# Side-chain swaps in an antibody Fv against a Porticoccaceae cytoplasmic protein

The target is a cytoplasmic protein from a Porticoccaceae bacterium.

Target sequence: MIKIPIESLDRSIIFSIIEEFVLREGTDYGAYEVNFQSKIDEIYRKLESDEYSISYDESTESCTIIANVSLDKYCN

Starting Fv, numbered sequentially along each chain: VH: EVKLVESEGGLVQPGSSMKFSCTASGFTFSKFEMAWVRQVPGKGLEWVANIKRGTGETDYLDSLKSRFIISRDNAKNILYLQMSSLKSEDTATYYCARTSILGTMEYWGQGTTLTVSS VL: DIVMTQSQKFMSTSVGDRVSVTCKASQNVKRNLAWYQQKPGQSPKALIYSASFRFSGVPDRFTGSGSGTDFTLTINNVQSEDLAYFCQQHTLTGSTFGGGTKLEIK

Computed backbone of the complex, before any changes:
């Protein structure tokens, strides 16, 4: 996992990264559109607040989102 | 609560300089990109400049680049717009805005009016 | 440079109507399109991001659609205020706004 500074990303792809993460991590969103939008907004807010970070997963060769609390747990 | 408050506007003559400030509260100011957007009477909204978070790379509307300087004081939570060589076409309401990671402007100040008139 | 065009500067409508405000980008902006509302004497308020996603607290009578170059804001149950609506492309190359569309309420 390699943390990617959000300001180094092409702004045009950031929403796609959020959308892919929410779709990959949530199994029930297809049935409830409100739940999907609510989750998108949650992830967007947490990236804005620096509670979450965008990272590159070398094994899948893709971007994902990780909670900074998980990183702090391993550093402390 | 996110709050953005622009300094008082004014009436100035062509060729003058003016500096607006925008005081931010309710969020960690240094972590957010900030922008100035203006609204000319009878026209829509016009992006003026933005400044990235942290040490603050800047970007400007090309026509304003030589006369306008955006800056920030992260210790005081203040965004600035220094305007020089003012022209009548710079007459507008100027808004301070917080720019999201997507490039949208969810939070706006109340606006401050600059009038440039001979 | 990306030019945002709102070809309808004024739209006449009545309270309770459904109206559609359109916005066209000069280049493909994918879904990077936002909508703003402005009431007279007030600063803009954000409604929609990424073409179709409402900001928190925005009523579901506002819906956004489109991708690429052609975008629509649909407003159900129009209210009695004289309001303006602006689109914005939100790509890396800075922000550009449409010229705006004012609703004229009968």
């Amino acid at each position: 996992m390699i943390k990617i500074p959000i300001e180094s990303l092409d702004r045009s792809i950031i929403f796609s990264i959020i959308e892919e993460f929410v779709l990959r991590e949530g199994t029930d969103y297809g049935a409830y559109e409100v739940n999907f939008q609510s989750k998108i907004d949650e992830i967007y807010r947490k990236l804005e607040s620096d509670e979450y970070s965008i990272s590159y997963d070398e094994s899948t060769e893709s971007c994902t989102i990780i909670a900074n609390v998980s990183l702090d747990k391993y550093c402390n | 609560e996110v709050k953005l408050v622009e300094s008082e506007g004014g009436l100035v003559q062509p060729g003058s300089s003016m500096k607006f400030s925008c005081t931010a509260s309710g969020f960690t100011f240094s972590k957010f990109e900030m922008a100035w957007v203006r609204q000319v009477p009878g026209k829509g909204l016009e992006w003026v400049a933005n400044i990235k978070r942290g040490t603050g790379e800047t970007d400007y509307l090309d026509s304003l680049k030589s006369r306008f300087i955006i800056s920030r004081d992260n210790a005081k939570n203040i965004l600035y717009l220094q305007m020089s060589s003012l022209k009548s076409e710079d007459t507008a309401t100027y808004y301070c805005a917080r720019t999201s990671i997507l490039g949208t402007m969810e939070y706006w100040g109340q606006g401050t009016t600059l009038t440039v008139s001979s | 440079d990306i030019v945002m065009t709102q070809s309808q500067k004024f739209m006449s409508t009545s309270v309770g109507d459904r109206v559609s405000v359109t916005c066209k980008a000069s280049q493909n902006v994918k879904r990077n399109l936002a909508w703003y509302q402005q009431k007279p004497g007030q600063s803009p308020k954000a409604l929609i991001y990424s073409a179709s996603f409402r900001f928190s607290g925005v009523p579901d009578r506002f819906t956004g659609s489109g991708s690429g170059t052609d975008f629509t804001l649909t407003i159900n149950n129009v209210q009695s205020e004289d309001l303006a609506y602006f689109c914005q492309q939100h790509t890396l190359t800075g922000s550009t706004f449409g010229g705006g569309t004012k609703l004229e309420i009968k």

All structures and binding effects described here are computed predictions, and none has been measured.

## Heavy S100I / light F53H

Heavy S100I / light F53H is predicted to leave the hold on the target far looser than that of the starting Fv, our first working design. Before the swaps, heavy S100 lies against target Y44 and hydrogen-bonds to it, while light F53 nestles among target F15, F36, Q37 and I40. The mutant cannot be placed reliably on the target. Isoleucine has no hydroxyl, and histidine is rather polar for that greasy patch, so either swap could be responsible.

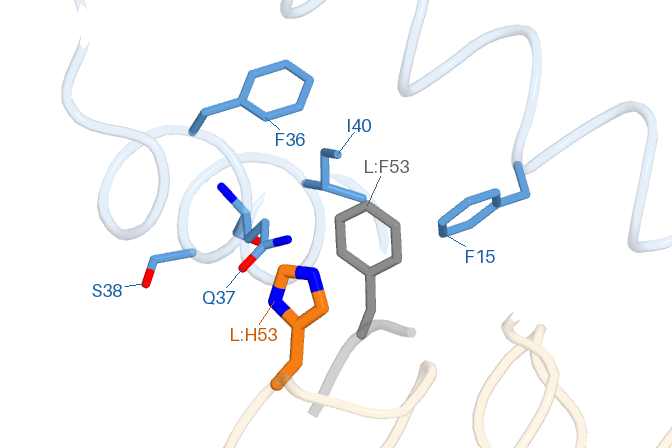
Light F53H near target F15, F36, Q37 and I40, with the old side chain gray, the new one orange and target residues blue. Each close-up shows one of several predicted models, with close polar atoms joined by dashes; the text follows the consensus of the predictions, so the two can differ.

## Light H90D

For light H90D, predicted binding is steady. The histidine, in CDR-L3, only grazes target R11, whereas aspartate forms a salt bridge with it, and the backbone of heavy I101 gains a hydrogen bond to the same arginine. However, heavy R98 now sits close to target R45, and repulsion between them may offset the gains. The swap is not kept.

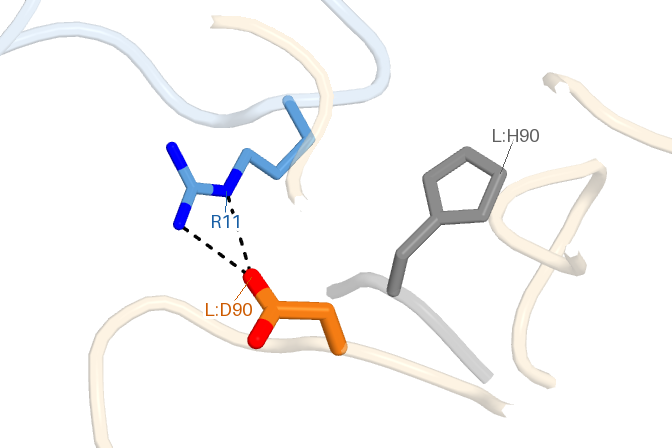
Light H90D beside target R11.

## Heavy E33Y/Y107E

One would expect heavy E33Y/Y107E to bind more weakly than the working design. Heavy E33, in CDR-H1, pairs with target R11; tyrosine gives up that salt bridge and leans on target E7 instead. The bridge from heavy K31 to target D50 also goes. Heavy position 107 makes no lasting contact with either side chain, so the lost charge at heavy 33 is the likelier cause, though this pair cannot establish it.

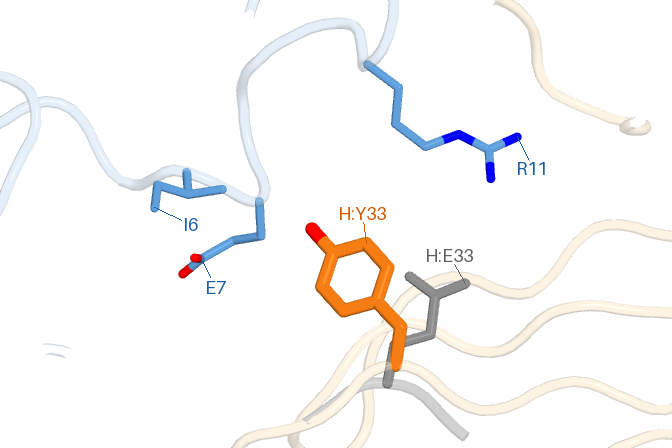
Heavy E33Y with target I6, E7 and R11.

## Heavy F32N/I101Y

Set against the working design, heavy F32N/I101Y is far inferior in modelled binding. Heavy F32 ordinarily rests on target E48. Heavy I101, in CDR-H3, fits among target I6, Y44, L47 and E48, with its backbone hydrogen-bonded to E48. No dependable complex emerges for the mutant. Tyrosine may be too bulky for the isoleucine's niche, but its effect cannot be separated from the loss of the phenylalanine.

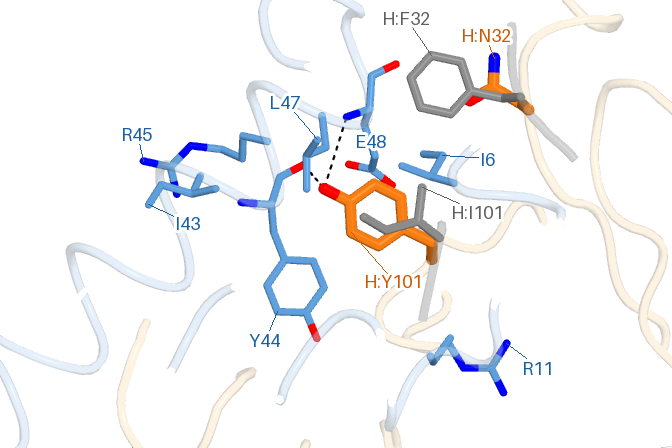
Heavy I101Y and F32N with target residues including I6, Y44, L47 and E48.

## Light L92Q

Light L92Q leaves the predicted grip about as it was. Leucine at this CDR-L3 position only brushes target R11, and glutamine does the same. A side chain so near the rim apparently can be greasy or polar with little consequence. The working design keeps its leucine.

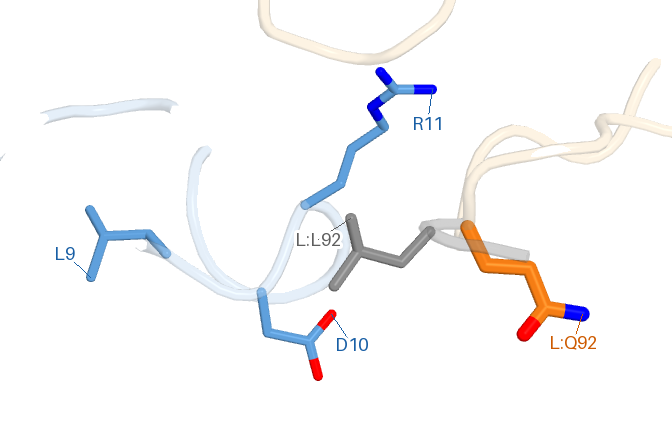
Light L92Q near target L9, D10 and R11.

## Light R54L

With light R54L, computed binding holds level. The CDR-L2 arginine makes glancing contact with target Q37, and the leucine makes an equally faint one with target D41. Neither seems to contribute much, which would explain why removing the charge goes almost unnoticed. This swap is also left behind.

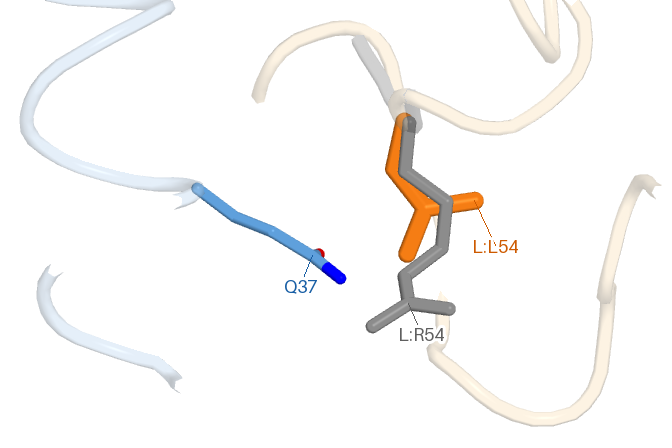
Light R54L beside target Q37.

## Heavy L102D / light R31H

The heavy L102D / light R31H mutant is expected to bind much more weakly than the working design. Heavy L102 sits against a hydrophobic surface formed by target I14, F15 and Y44, while light R31, in CDR-L1, lies along target F15 and pairs with E19. The mutant finds no convincing orientation. Both swaps look costly: aspartate brings a charge to a nonpolar surface, and a mostly neutral histidine is a poor partner for glutamate.

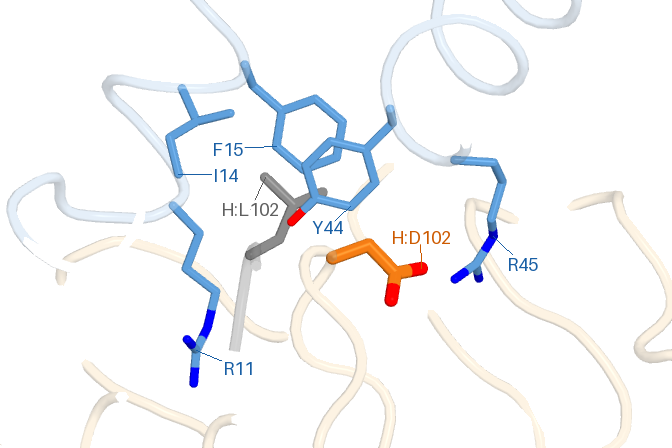
Heavy L102D with target residues including I14, F15 and Y44.

## Heavy E33Q

Compared with the working design, heavy E33Q comes out inferior in predicted binding. Glutamine has nearly the shape of glutamate but no charge, and the salt bridge with target R11 dwindles to a passing touch. With nothing else changed, this is good evidence that the negative charge itself matters.

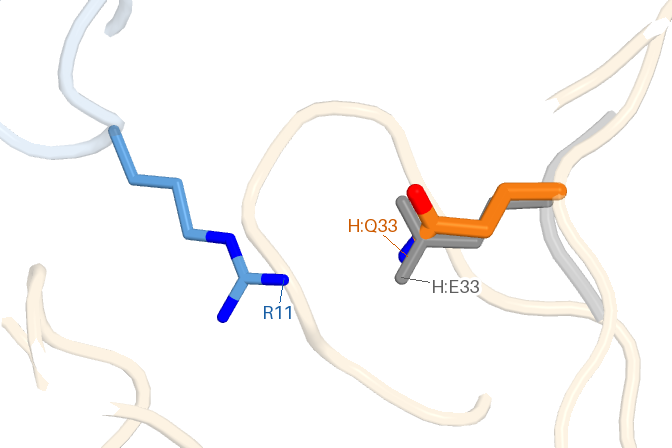
Heavy E33Q beside target R11.

## Light F55L

Light F55L is predicted to tighten the hold on the target. The CDR-L2 phenylalanine only skims target Y44 and R45, and leucine skims just R45, so its own contacts hardly explain the gain. Elsewhere, though, heavy T104 and E106 both acquire hydrogen bonds to target Y44. The smaller side chain may let CDR-H3 settle around that tyrosine. This mutant becomes the working design.

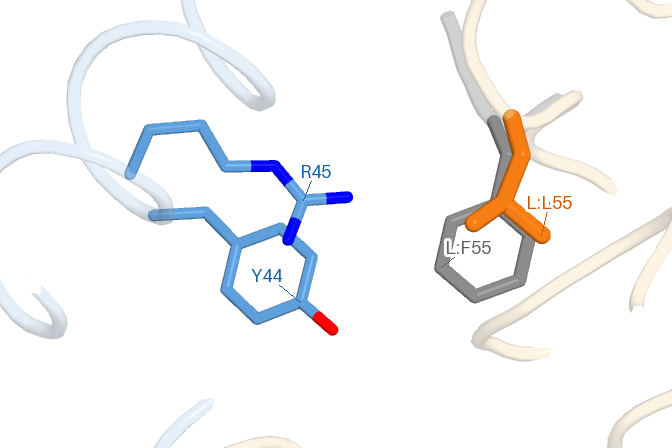
Light F55L near target Y44 and R45.

## Heavy E33L

For heavy E33L, modelled binding is far lower than for the new working design. Leucine stays at the fringe of target R11 and cannot pair with its charge. Heavy R53 also loses a salt bridge that it makes with target D50 in the working design, and heavy T104 loses its bond to target Y44. New contacts, from heavy K52 to target E7 and from light N32 to the backbone of target S12, evidently do not compensate.

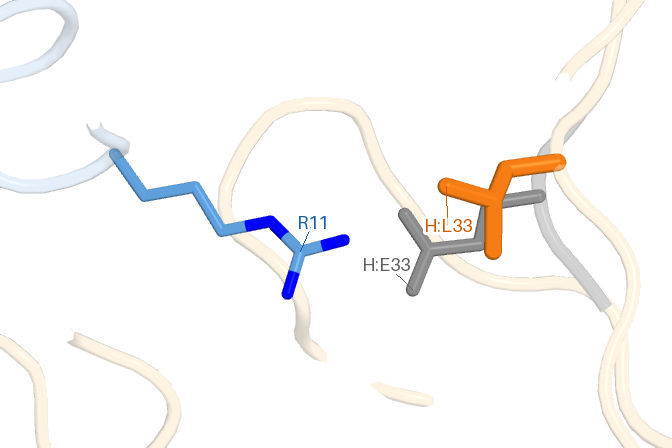
Heavy E33L beside target R11.

## Heavy E33D / light N32T

One would expect heavy E33D / light N32T to bind about as tightly as the working design. Aspartate, though shorter, preserves the salt bridge with target R11, and threonine sits against target S12 more closely than light N32 does. The links from heavy R53 to target D50 and from heavy T104 to target Y44 disappear here too, without an overall penalty. That suggests the missing acid is the main trouble with heavy E33L. Neither swap is adopted.

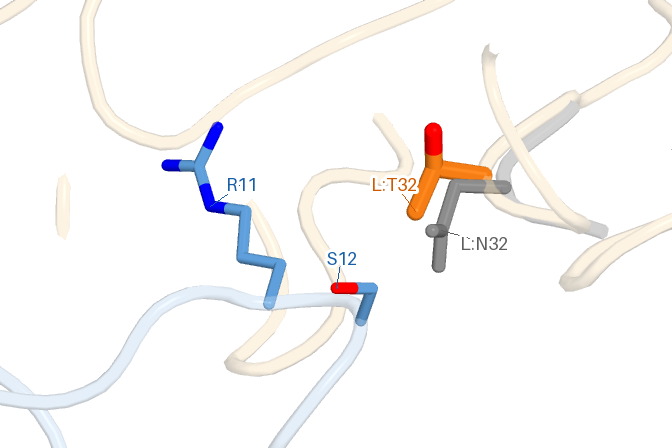
Light N32T near target R11 and S12.

## Heavy I101D

Judged against the working design, heavy I101D is far inferior in computed binding. The isoleucine's niche is lined by target I6, Y44 and L47, with E48 alongside. Aspartate would have to shed water to enter, cover less nonpolar surface and sit near another acid. This is an inference from the old contacts, since the mutant yields no trustworthy complex.

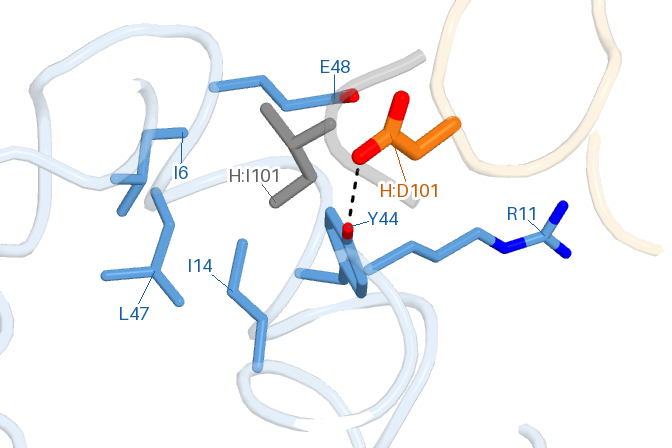
Heavy I101D with target residues including I6, Y44, L47 and E48.

## Light R31K/L92Q

Light R31K/L92Q leaves the predicted hold tighter. In the working design, light R31 retains its salt bridge with target E19 but no longer lies against F15; lysine manages both. Light Q92 just reaches target R11, and light N32 gains a hydrogen bond to the backbone of target S12. Because light L92Q alone makes little difference in the starting Fv, the lysine is the likelier contributor, but it is not tested by itself. Both swaps enter the working design.

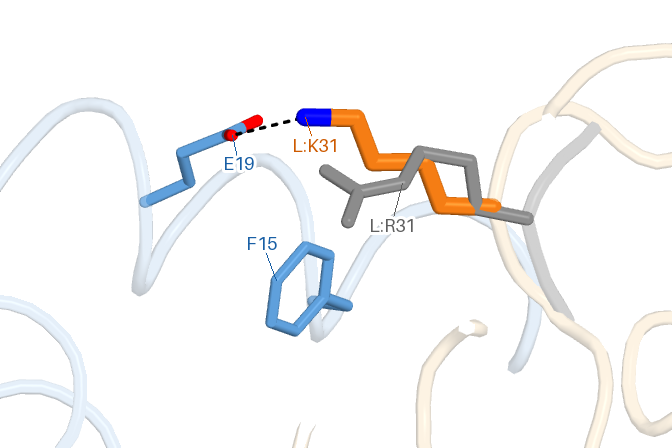
Light R31K with target F15 and E19.

## Heavy R53Y

With heavy R53Y, predicted binding drops sharply. This CDR-H2 arginine rests against target E7 and forms salt bridges with both E7 and D50. Tyrosine offers those acids no countercharge, and the mutant cannot be positioned with any certainty. The acidic patch appears to need a long, positive side chain here.

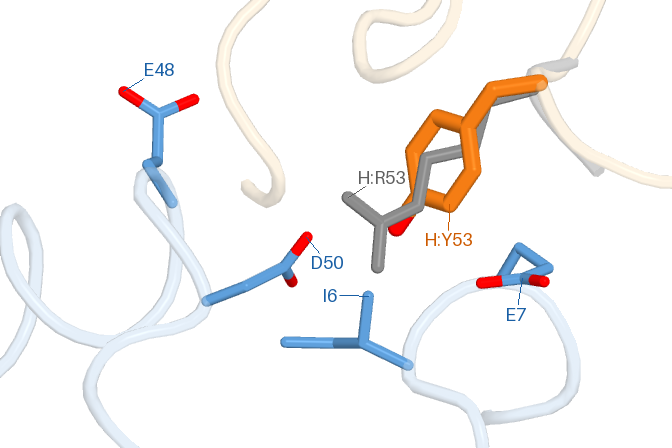
Heavy R53Y laid onto the earlier design's pose, with target I6, E7, E48 and D50.

## Heavy G54Y

The heavy G54Y mutant is expected to bind about as well as the working design. Glycine makes no persistent contact, whereas tyrosine lies against target E7 and hydrogen-bonds to target D50. Heavy R53 also gains a bond to the backbone of target E48, but heavy K31 loses its salt bridge with target D50. It looks like an even trade, and the glycine stays.

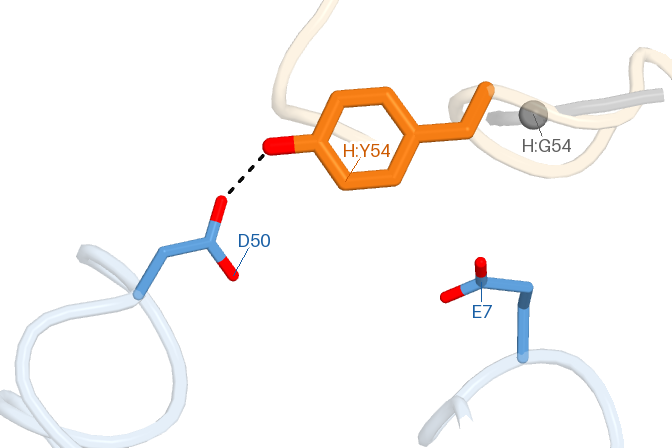
Heavy G54Y near target E7 and D50.

## Heavy I101H

Next to the working design, heavy I101H shows greatly inferior modelled binding. No reliable arrangement emerges to replace the isoleucine's fit among target I6, Y44, L47 and E48. Histidine is mostly uncharged, so avoiding a negative charge is not enough here. Its flat, polar ring probably suits the niche much less than a branched hydrocarbon does.

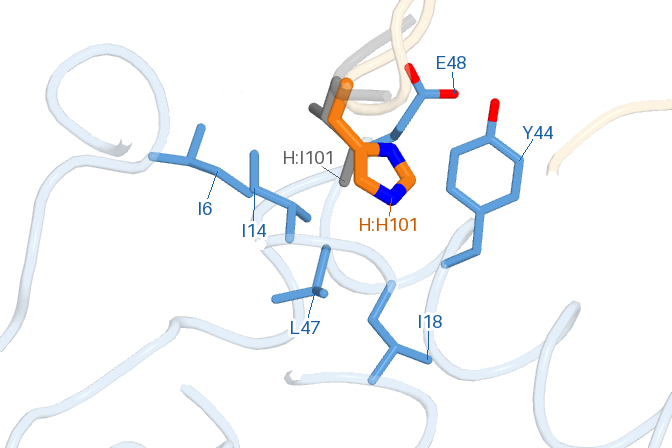
Heavy I101H laid onto the earlier design's pose, with target residues including I6, Y44, L47 and E48.

## Heavy L102I / light Y49R

Heavy L102I / light Y49R is predicted to loosen the hold greatly. Isoleucine keeps the leucine's contacts with target F15 and Y44 but loses I14. Light Y49, a framework residue, hydrogen-bonds to target D41 and rests on Y44; arginine stays against Y44, forms a salt bridge with D41 and bonds to the backbone of target Q37.

Further contacts appear at heavy K52 and light F53 and Q92. Yet heavy S100 no longer presses against target Y44, heavy T104 loses its bond to it, and light K31 loses its bridge with target E19. These losses seem to outweigh the gains, though neither swap can be singled out.

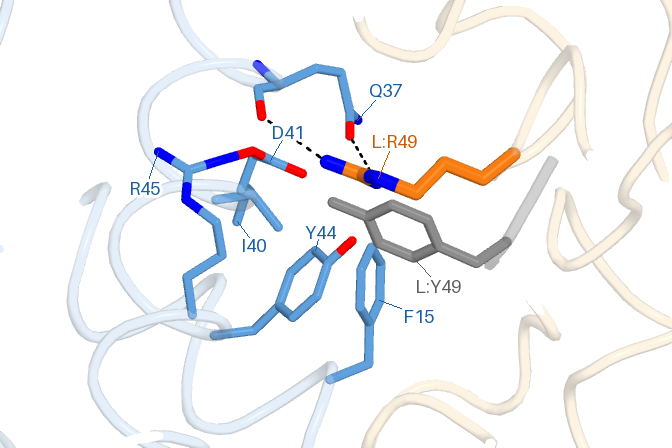
Light Y49R with target residues including Q37, D41 and Y44.

## Heavy F32E / light R54Y

For heavy F32E / light R54Y, computed binding is far lower. In the working design, heavy F32 only grazes target E48 and light R54 only grazes target Q37, and the mutant has no well-defined placement, so the contacts do not explain so large a fall. Repulsion between the new glutamate and target E48 is one possibility.

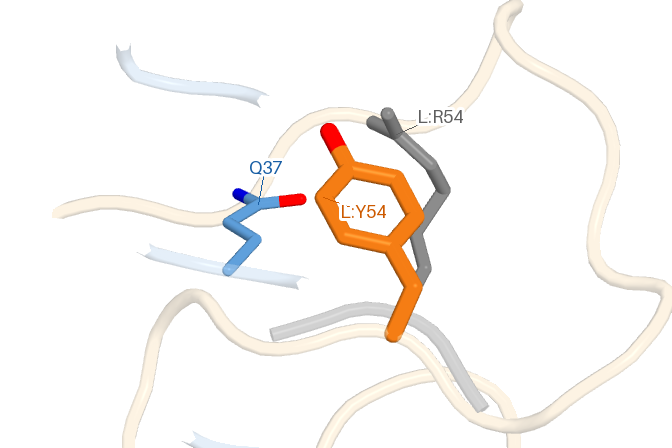
Light R54Y laid onto the earlier design's pose, beside target Q37.

## Light R31K/F55L/L92Q and what the target favors

The best design overall carries light R31K/F55L/L92Q with the heavy chain unchanged. It is predicted to bind far better than the starting Fv, although confidence in its modelled interface is only moderate.

Final sequence: VH: EVKLVESEGGLVQPGSSMKFSCTASGFTFSKFEMAWVRQVPGKGLEWVANIKRGTGETDYLDSLKSRFIISRDNAKNILYLQMSSLKSEDTATYYCARTSILGTMEYWGQGTTLTVSS VL: DIVMTQSQKFMSTSVGDRVSVTCKASQNVKKNLAWYQQKPGQSPKALIYSASFRLSGVPDRFTGSGSGTDFTLTINNVQSEDLAYFCQQHTQTGSTFGGGTKLEIK

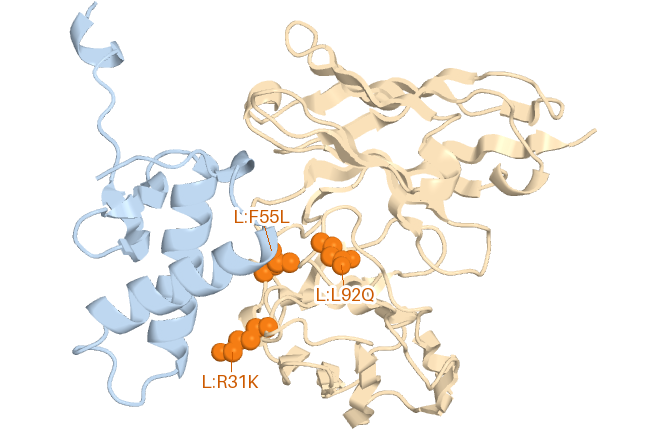
The whole final complex, with the target pale blue, the binder pale orange and the side chains of light R31K/F55L/L92Q as orange spheres.

The predictions favor a hydrophobic center: isoleucine at heavy 101 against target I6, Y44 and L47, leucine at heavy 102 against target I14, F15 and Y44, and phenylalanine at light 53 against target F15, F36 and I40. The case is firmest for heavy 101, since the others change only in paired swaps. Leucine is preferred to phenylalanine at light 55, perhaps because it lets heavy T104 and E106 join heavy S100 in hydrogen-bonding to target Y44.

Around that center, they favor complementary charges. Target R11 calls for an acid at heavy 33, where either glutamate or aspartate appears to serve. Target E7 and D50 call for arginine at heavy 53, and target E19 for a positive residue at light 31, where lysine does best in company with light Q92.

The predictions argue against polar or charged side chains in the hydrophobic center and against neutral replacements at heavy 33 or 53. They also give little reason to add contacts at the rim, as at light 90 or heavy 54, when doing so brings like charges together or displaces an existing salt bridge.